The surface covered here is an acidic helix and the short strand beside it, on a DUF732 domain-containing protein from Paracoccaceae. The binder is a nanobody whose three CDR loops all meet the helix, with CDR3 also reaching the strand.

Target sequence: MGLASTLCLIAGGAHAQADHFANIELDPVATQAQCLSQARQALEILAASGGDDNPDISQGEWSTFGWNIPPLIADISVICPVFGGQAHPFATAHTTGDGNEPGDLIEAYAEIFNKF

Starting binder: EVQLVESGGGVVQPGGSLRLSCAASGFTLGLAEMYWYRQAAGIERELIASIDVNGGTDYVDSVKGRFTISRDNSENTMYLQMNSLRAEDTGLYYCAKKTYDRIGHIYGSGRPYDVWGQGTLVTVSS

Structure prediction before any mutation:
Amino acid sequence: MGLASTLCLIAGGAHAQADHFANIELDPVATQAQCLSQARQALEILAASGGDDNPDISQGEWSTFGWNIPPLIADISVICPVFGGQAHPFATAHTTGDGNEPGDLIEAYAEIFNKF
Amino acid sequence: EVQLVESGGGVVQPGGSLRLSCAASGFTLGLAEMYWYRQAAGIERELIASIDVNGGTDYVDSVKGRFTISRDNSENTMYLQMNSLRAEDTGLYYCAKKTYDRIGHIYGSGRPYDVWGQGTLVTVSS
């Protein structure tokens, strides 16, 4: 009787999707308060362009988060640090799924944000 | 790789019309702000029309009411409808996309730059 040598065929079903990130620095804004307001408005504009007129947005003292932003169903964080007398925001987008790259979406966000 | 290919240029009489196309690949056109530029001989390239992510459009005064920028996101293609053409509209027409440097799955904080097509020639002559 031979023992079957069953190796590391732990099935890859747990890898149904990949995680993807894109990061971009945004143009400086005069104050942290303006940065937070602008970040929210830009998320609302971006979400509306993808068909979501009521996006799920959370804000803290230094950050704005958009959850499940279309069309990629991305989570987008915007952080508004202050130095040198201005806010210097940056944004990170996260998506899941093979081929679901957030690069075009974060560029769209930057275009909207930087036009205020 | 981001690529833009303009087409639809040609020779027309004053008062005529042309529709230019800008076929995009390597990115999702509906997630980008897109531009039309033109360049007449001996003159710097001039921005003439833009369309943003929300479909908002803007035009330089000399083409307002005569030119219309549009896009078809299902075809990943942008258009410029040019009506009531004039001799001063003669030139090489380019589409452009604002682009940022990419590093794998992470963008750097790089400055934006424009990616351009090769251009399509429009000649308006009597």

Residues are numbered sequentially along each chain, not by an antibody scheme. All structures and outcomes come from computational prediction, and none has been measured. Each candidate is built on and compared with the template, the best design so far.

The first candidate carries His105→Gly in CDR3, where the histidine only grazes target Phe21 and Ala22. Predicted binding is essentially unchanged, and the template stays. Gly105 has no stable contact, and nearby packing shifts, suggesting that the histidine contributes little in this pose.

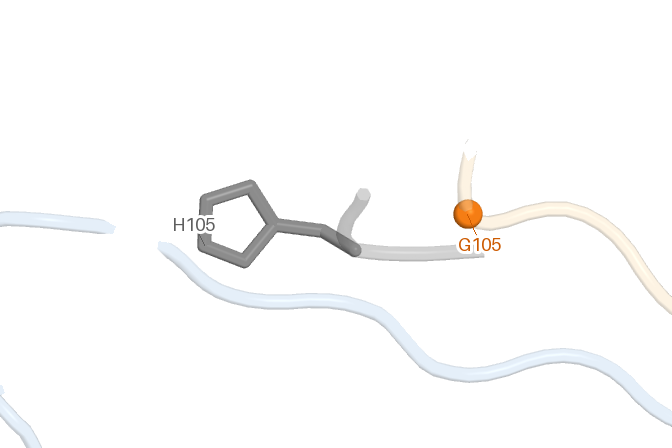
His105→Gly is overlaid on the new pose, old residue gray and new orange, with no target residue (blue elsewhere) close enough to draw. Only one of the repeated predictions is pictured each time, with dashes for its possible hydrogen bonds; the discussion ignores those that don't recur across predictions.

Gly108→Tyr changes a CDR3 residue that brushes target Ile24. Predicted affinity is much higher, and this becomes the template. Tyr108 packs against target Glu25, while binder Tyr107 gains a backbone hydrogen bond to that residue. Binder Tyr100 and Ser109 gain packing on target Ala110 and Ile24, respectively. Replacing a flexible glycine probably helps settle the loop along the strand.

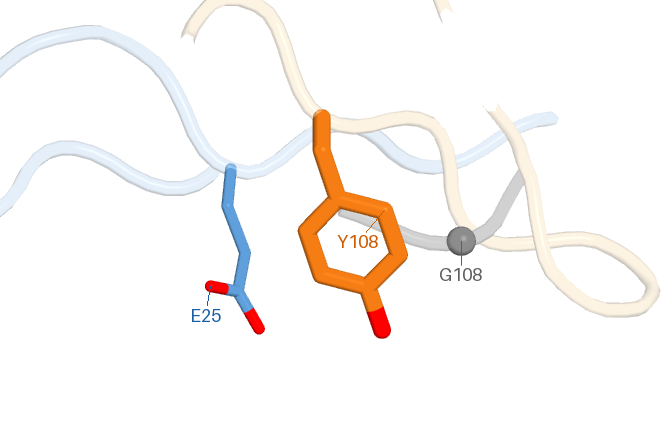
Gly108→Tyr is overlaid on the new pose beside target Glu25.

Val53→Trp in CDR2 comes with Tyr107→Thr and Ser109→Asn in CDR3. The valine touches target Ala108, and the tyrosine spans target Ile24, Gly103, Ile106 and Glu107. The serine lies against target Ile24 and Leu26 and hydrogen-bonds to Glu25, Asp27 and Asn114. The candidate ranks far worse. Trp53 reaches target Ile45, Ser49 and Ile112, but Thr107 covers less of the helix, and both CDR3 positions lose their backbone bonds to target Glu25. Weaker strand pairing may outweigh the new packing.

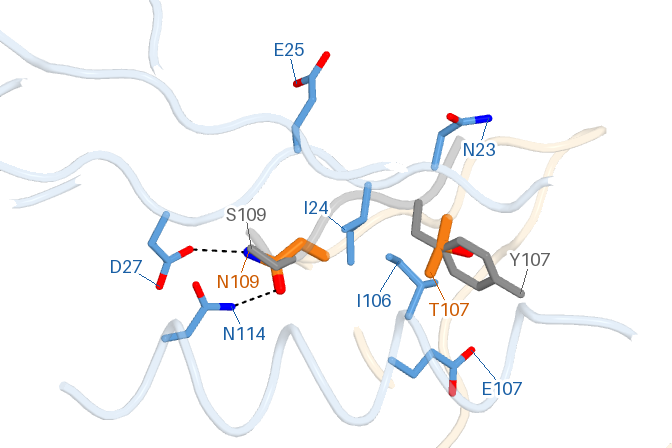
Tyr107→Thr and Ser109→Asn appear with target residues including Ile24, Glu25 and Glu107.

The next candidate combines Phe27→Asn, Tyr100→His and His105→Phe. Phe27 in CDR1 skims target Asp104, Tyr100 in CDR3 rests on target Glu107, Ala110 and Glu111, and His105 now pairs its backbone with target Asn23. Predicted binding is sharply reduced. No reliable pose emerges, so the loss cannot be traced to a particular contact.

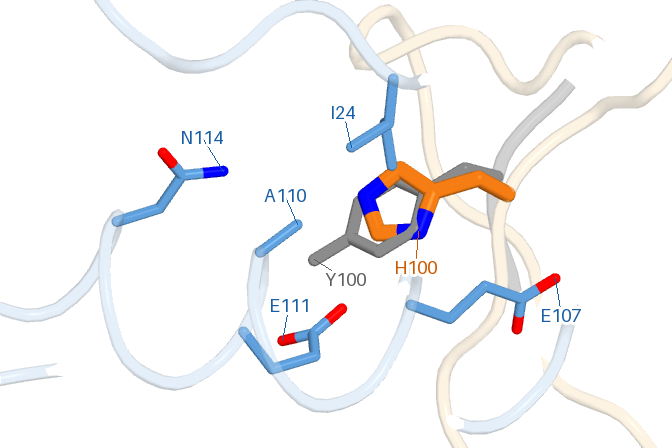
Tyr100→His is shown near target Glu107, Ala110 and Glu111.

Leu31→Phe, His105→Gly and Ser109→Ala alter two strand contacts and a CDR1 leucine nestled among target Pro71, Asp104, Leu105 and Ala108. This ranks far below the template, without a dependable pose. Crowding by the phenyl ring and loss of the serine hydroxyl are both plausible causes.

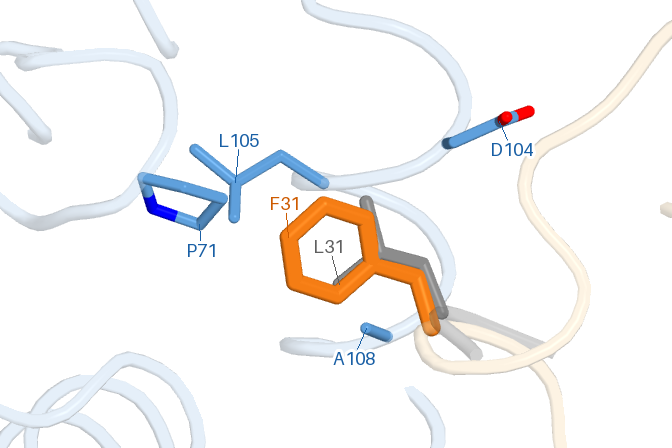
Leu31→Phe sits among target Pro71, Asp104, Leu105 and Ala108.

Tyr107→Asp alone replaces the ring that bridges target Ile24 and the helix. Predicted affinity is much lower. The binder cannot be placed with confidence, probably because aspartate gives up that packing and brings a negative charge near target Glu107.

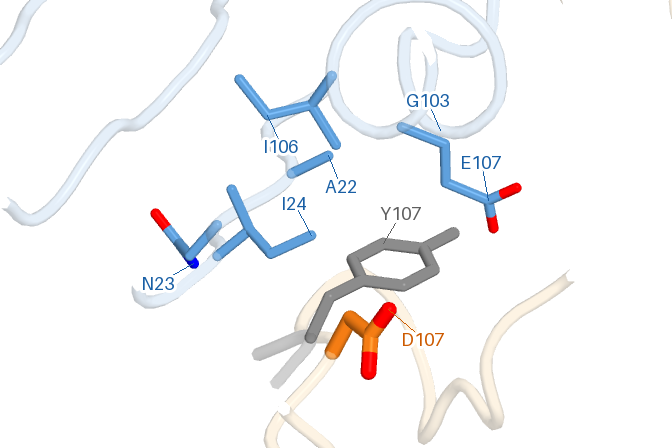
Tyr107→Asp is drawn with target Ile24, Gly103, Ile106 and Glu107.

Leu31→Val shortens the side chain against target Pro71 and Leu105, while Ser109→Tyr enlarges the one bonded to target Asp27 and Asn114. The pair ranks far worse and yields no convincing pose. Valine may underfill its site, or tyrosine may not fit the serine's space.

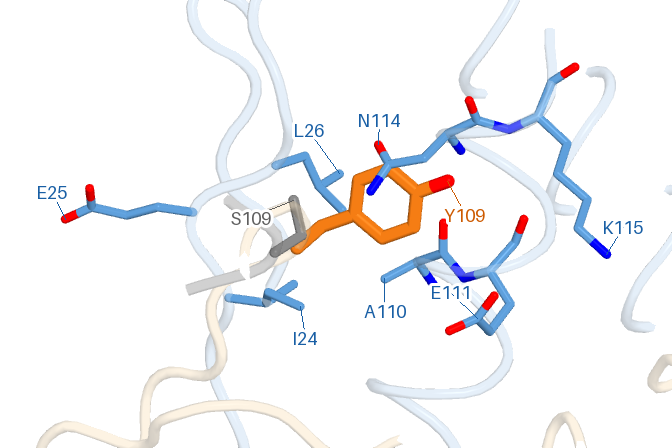
Ser109→Tyr is laid onto the template's pose near target Ile24, Leu26 and Asn114.

In CDR3, Lys97→Arg changes a salt bridge partner of target Glu107, and Tyr100→Ser removes the ring lying along the helix. Predicted binding is greatly reduced, and the pose is uncertain. Arginine keeps the charge, making the missing ring the likelier cause, though the edits are not separated.

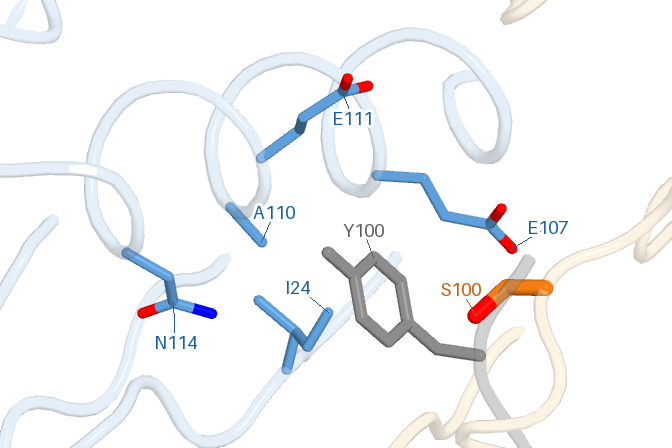
Tyr100→Ser faces target Glu107, Ala110 and Glu111.

Val53→Ile adds bulk beside target Ala108, and Ser109→Gly removes the side chain bonded to target Asp27 and Asn114. The result ranks much worse. Ile53 touches target Ser49 and Ile112 instead, and binder Leu31 loses target Ala108. Gly109 makes backbone bonds to target Glu25 and Asn114 but loses Ile24, Leu26 and Asp27. Either edit could contribute.

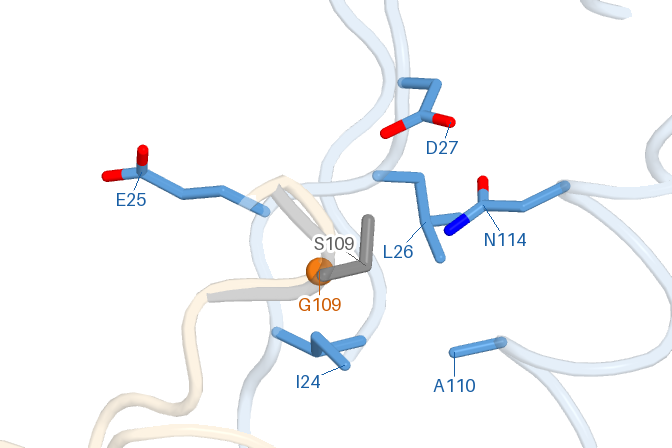
Ser109→Gly is shown with target Ile24 through Asp27, Ala110 and Asn114.

Phe27→Asn, Lys98→His and Tyr107→Ile change, respectively, a faint contact with target Asp104, a CDR3 salt bridge to target Glu111, and the ring between strand and helix. Predicted affinity is far lower. There is no trustworthy pose, but mostly neutral histidine is probably a poor substitute for lysine, and isoleucine lacks tyrosine's reach.

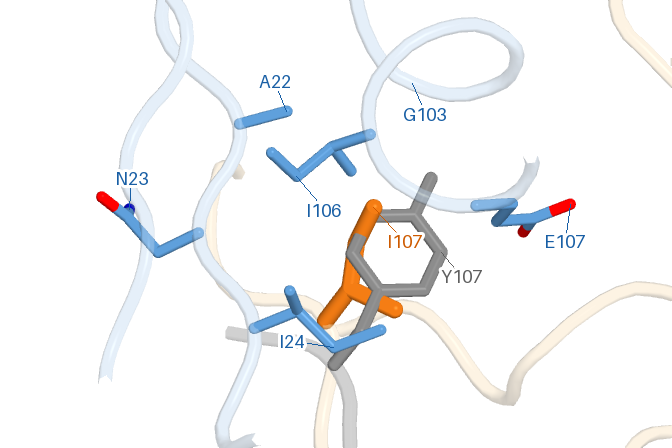
Tyr107→Ile appears beside target Ile24, Gly103, Ile106 and Glu107.

Val53→His is a single edit at the CDR2 contact with target Ala108. It ranks far worse, leaving the binder's placement unresolved. A larger, polar ring may suit this mostly nonpolar patch poorly.

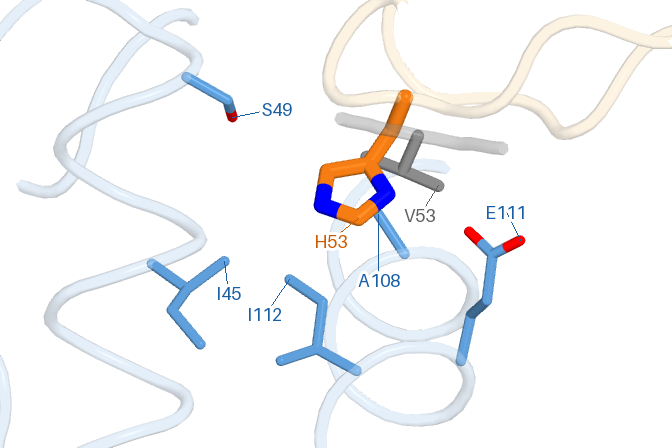
Val53→His is surrounded by target Ile45, Ser49, Ala108, Glu111 and Ile112.

Ser109→Gly now comes alone, removing the hydroxyl near target Asp27 and Asn114. Predicted binding is strongly reduced, with no reliable pose. Lost hydrogen bonds and added flexibility are likely reasons. This edit could account for the earlier loss alongside Val53→Ile, though the contacts do not explain why that pair keeps a pose.

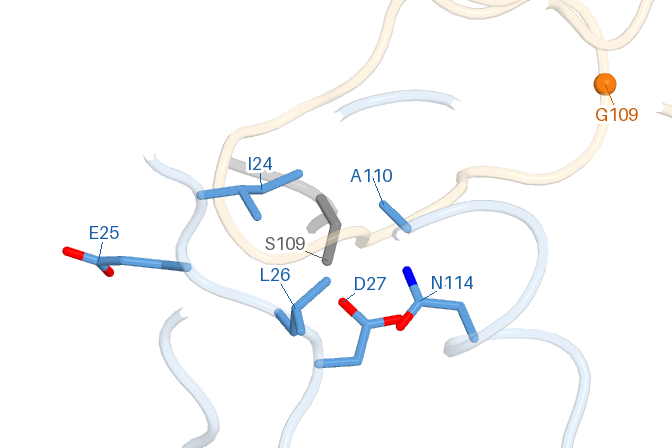
Ser109→Gly is laid onto the template's pose beside target Glu25, Asp27 and Asn114.

Glu33→Arg joins Tyr100→Arg on the helix and His105→Tyr at target Asn23. Glu33, in CDR1, forms a salt bridge with target Lys115 but also sits against the like-charged target Glu111. The candidate ranks far worse and has no credible pose. Added positive charge is apparently not enough, even on an acidic helix.

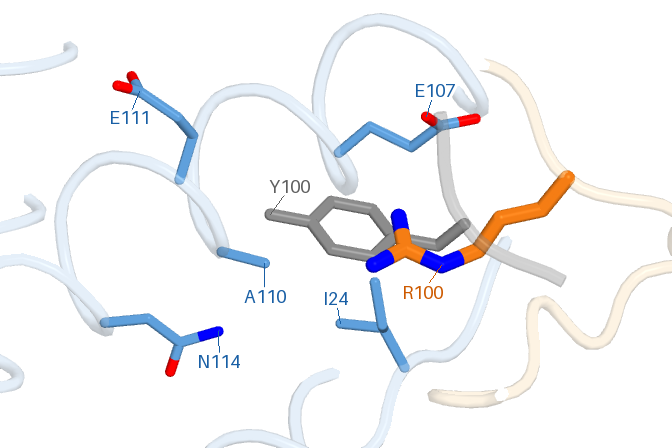
Tyr100→Arg is drawn near target Glu107, Ala110 and Glu111.

Glu33→Val replaces the same glutamate, together with Gly110→Asn in CDR3, where the glycine backbone bonds to target Asp27. Predicted affinity is higher, and both edits enter the template. Val33 still packs against target Glu111 but gives up the salt bridge, and Asn110 only grazes target Asp27. Relief of charge repulsion is a plausible reason, although neither edit is tested alone.

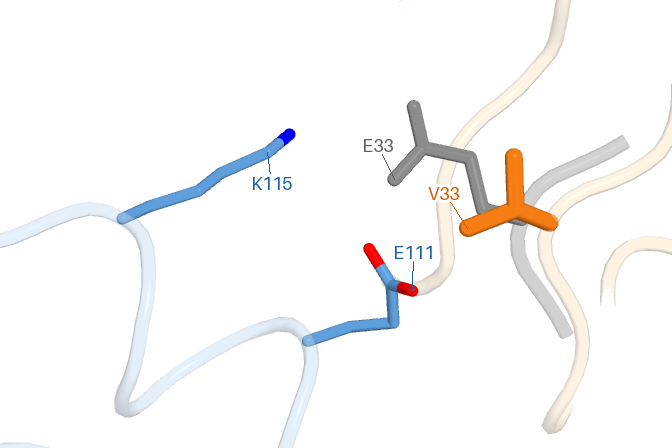
Glu33→Val appears with target Glu111 and Lys115.

Thr28→Val, Asn54→Leu and Ile106→Thr place one edit in each CDR. Thr28 bonds through its backbone to target Asp104. Asn54 lightly touches target Ile45, Ser49 and Ile112, as binder Ile106 does target Asn23, Glu25 and Phe90. Predicted binding is improved, and all three are carried forward. Val28 keeps the backbone bond, Leu54 packs against both target isoleucines, and Thr106 hydrogen-bonds to target Asn23, which loses a bond to binder His105. The gain may reflect better matching of nonpolar and polar partners, but belongs to the set.

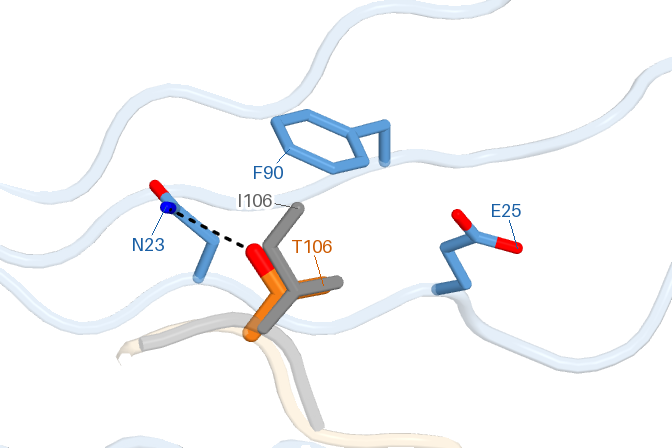
Ile106→Thr is shown with target Asn23, Glu25 and Phe90.

Asp52→Glu lengthens the CDR2 partner of target Lys115, while Tyr100→His replaces the ring that covers target Glu107 and Ala110 and hydrogen-bonds to Glu111. The pair ranks much worse. Glu52 keeps the salt bridge but approaches the negative target Glu111, and His100 holds only target Glu107. Repulsion and lost packing may both matter.

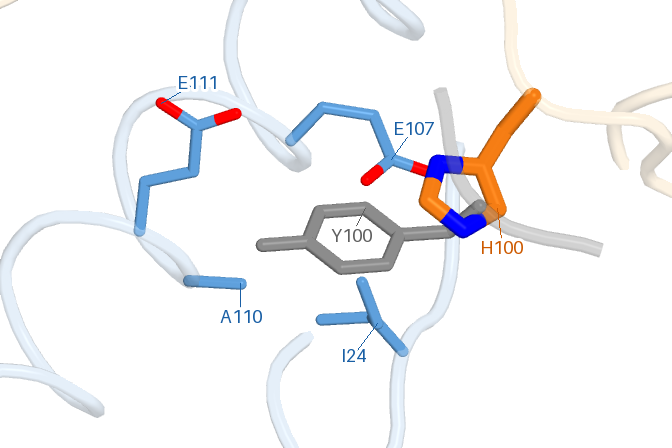
Tyr100→His sits near target Ile24, Glu107, Ala110 and Glu111.

Tyr100→Trp changes that same helix contact by itself. Predicted affinity is far lower. Trp100 lies against target Gly103 and Glu107, without the tyrosine's hydrogen bonds or its contact with target Ala110. Binder Val28, Val53 and Thr99 also lose contacts, suggesting that the larger ring disturbs the fit along the helix.

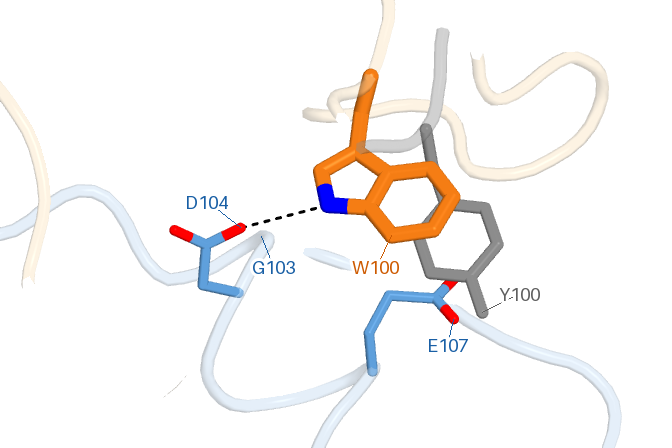
Tyr100→Trp is overlaid on the new pose with target Gly103, Asp104 and Glu107.

The best design carries Thr28→Val, Glu33→Val, Asn54→Leu, Ile106→Thr, Gly108→Tyr and Gly110→Asn, and ranks far better than the start.

Final binder: EVQLVESGGGVVQPGGSLRLSCAASGFVLGLAVMYWYRQAAGIERELIASIDVLGGTDYVDSVKGRFTISRDNSENTMYLQMNSLRAEDTGLYYCAKKTYDRIGHTYYSNRPYDVWGQGTLVTVSS

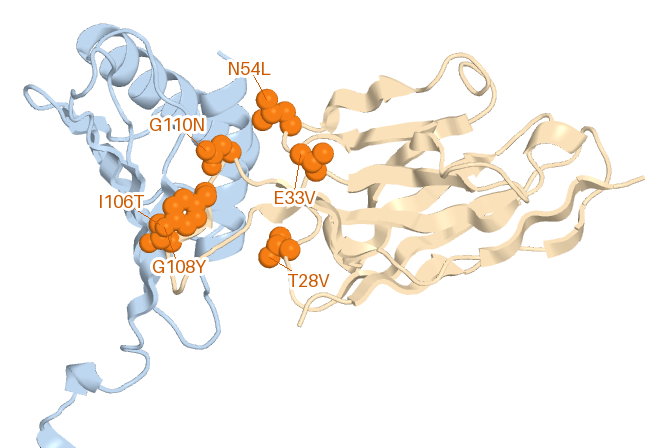
The final complex has the target in pale blue and the binder in pale orange, with side chains that differ from the start as orange spheres.

The predictions favor a CDR3 that pairs its backbone with target Asn23 and Glu25 while laying aromatic rings against the helix. Single edits support tyrosine at binder positions 100, 107 and 108, and a small hydroxyl-bearing serine at 109. They also favor valine over histidine at 53.

Grouped edits give less certain support to aliphatic side chains at binder positions 31, 33 and 54 and a small polar one at 106. The preferred design also retains salt bridges from binder Lys97, Lys98 and Asp52 to target Glu107, Glu111 and Lys115, respectively. The predictions argue against placing acids beside target Glu107 or Glu111, enlarging binder Val53, or trading binder Tyr100, Tyr107 or Ser109 for extra bulk or charge.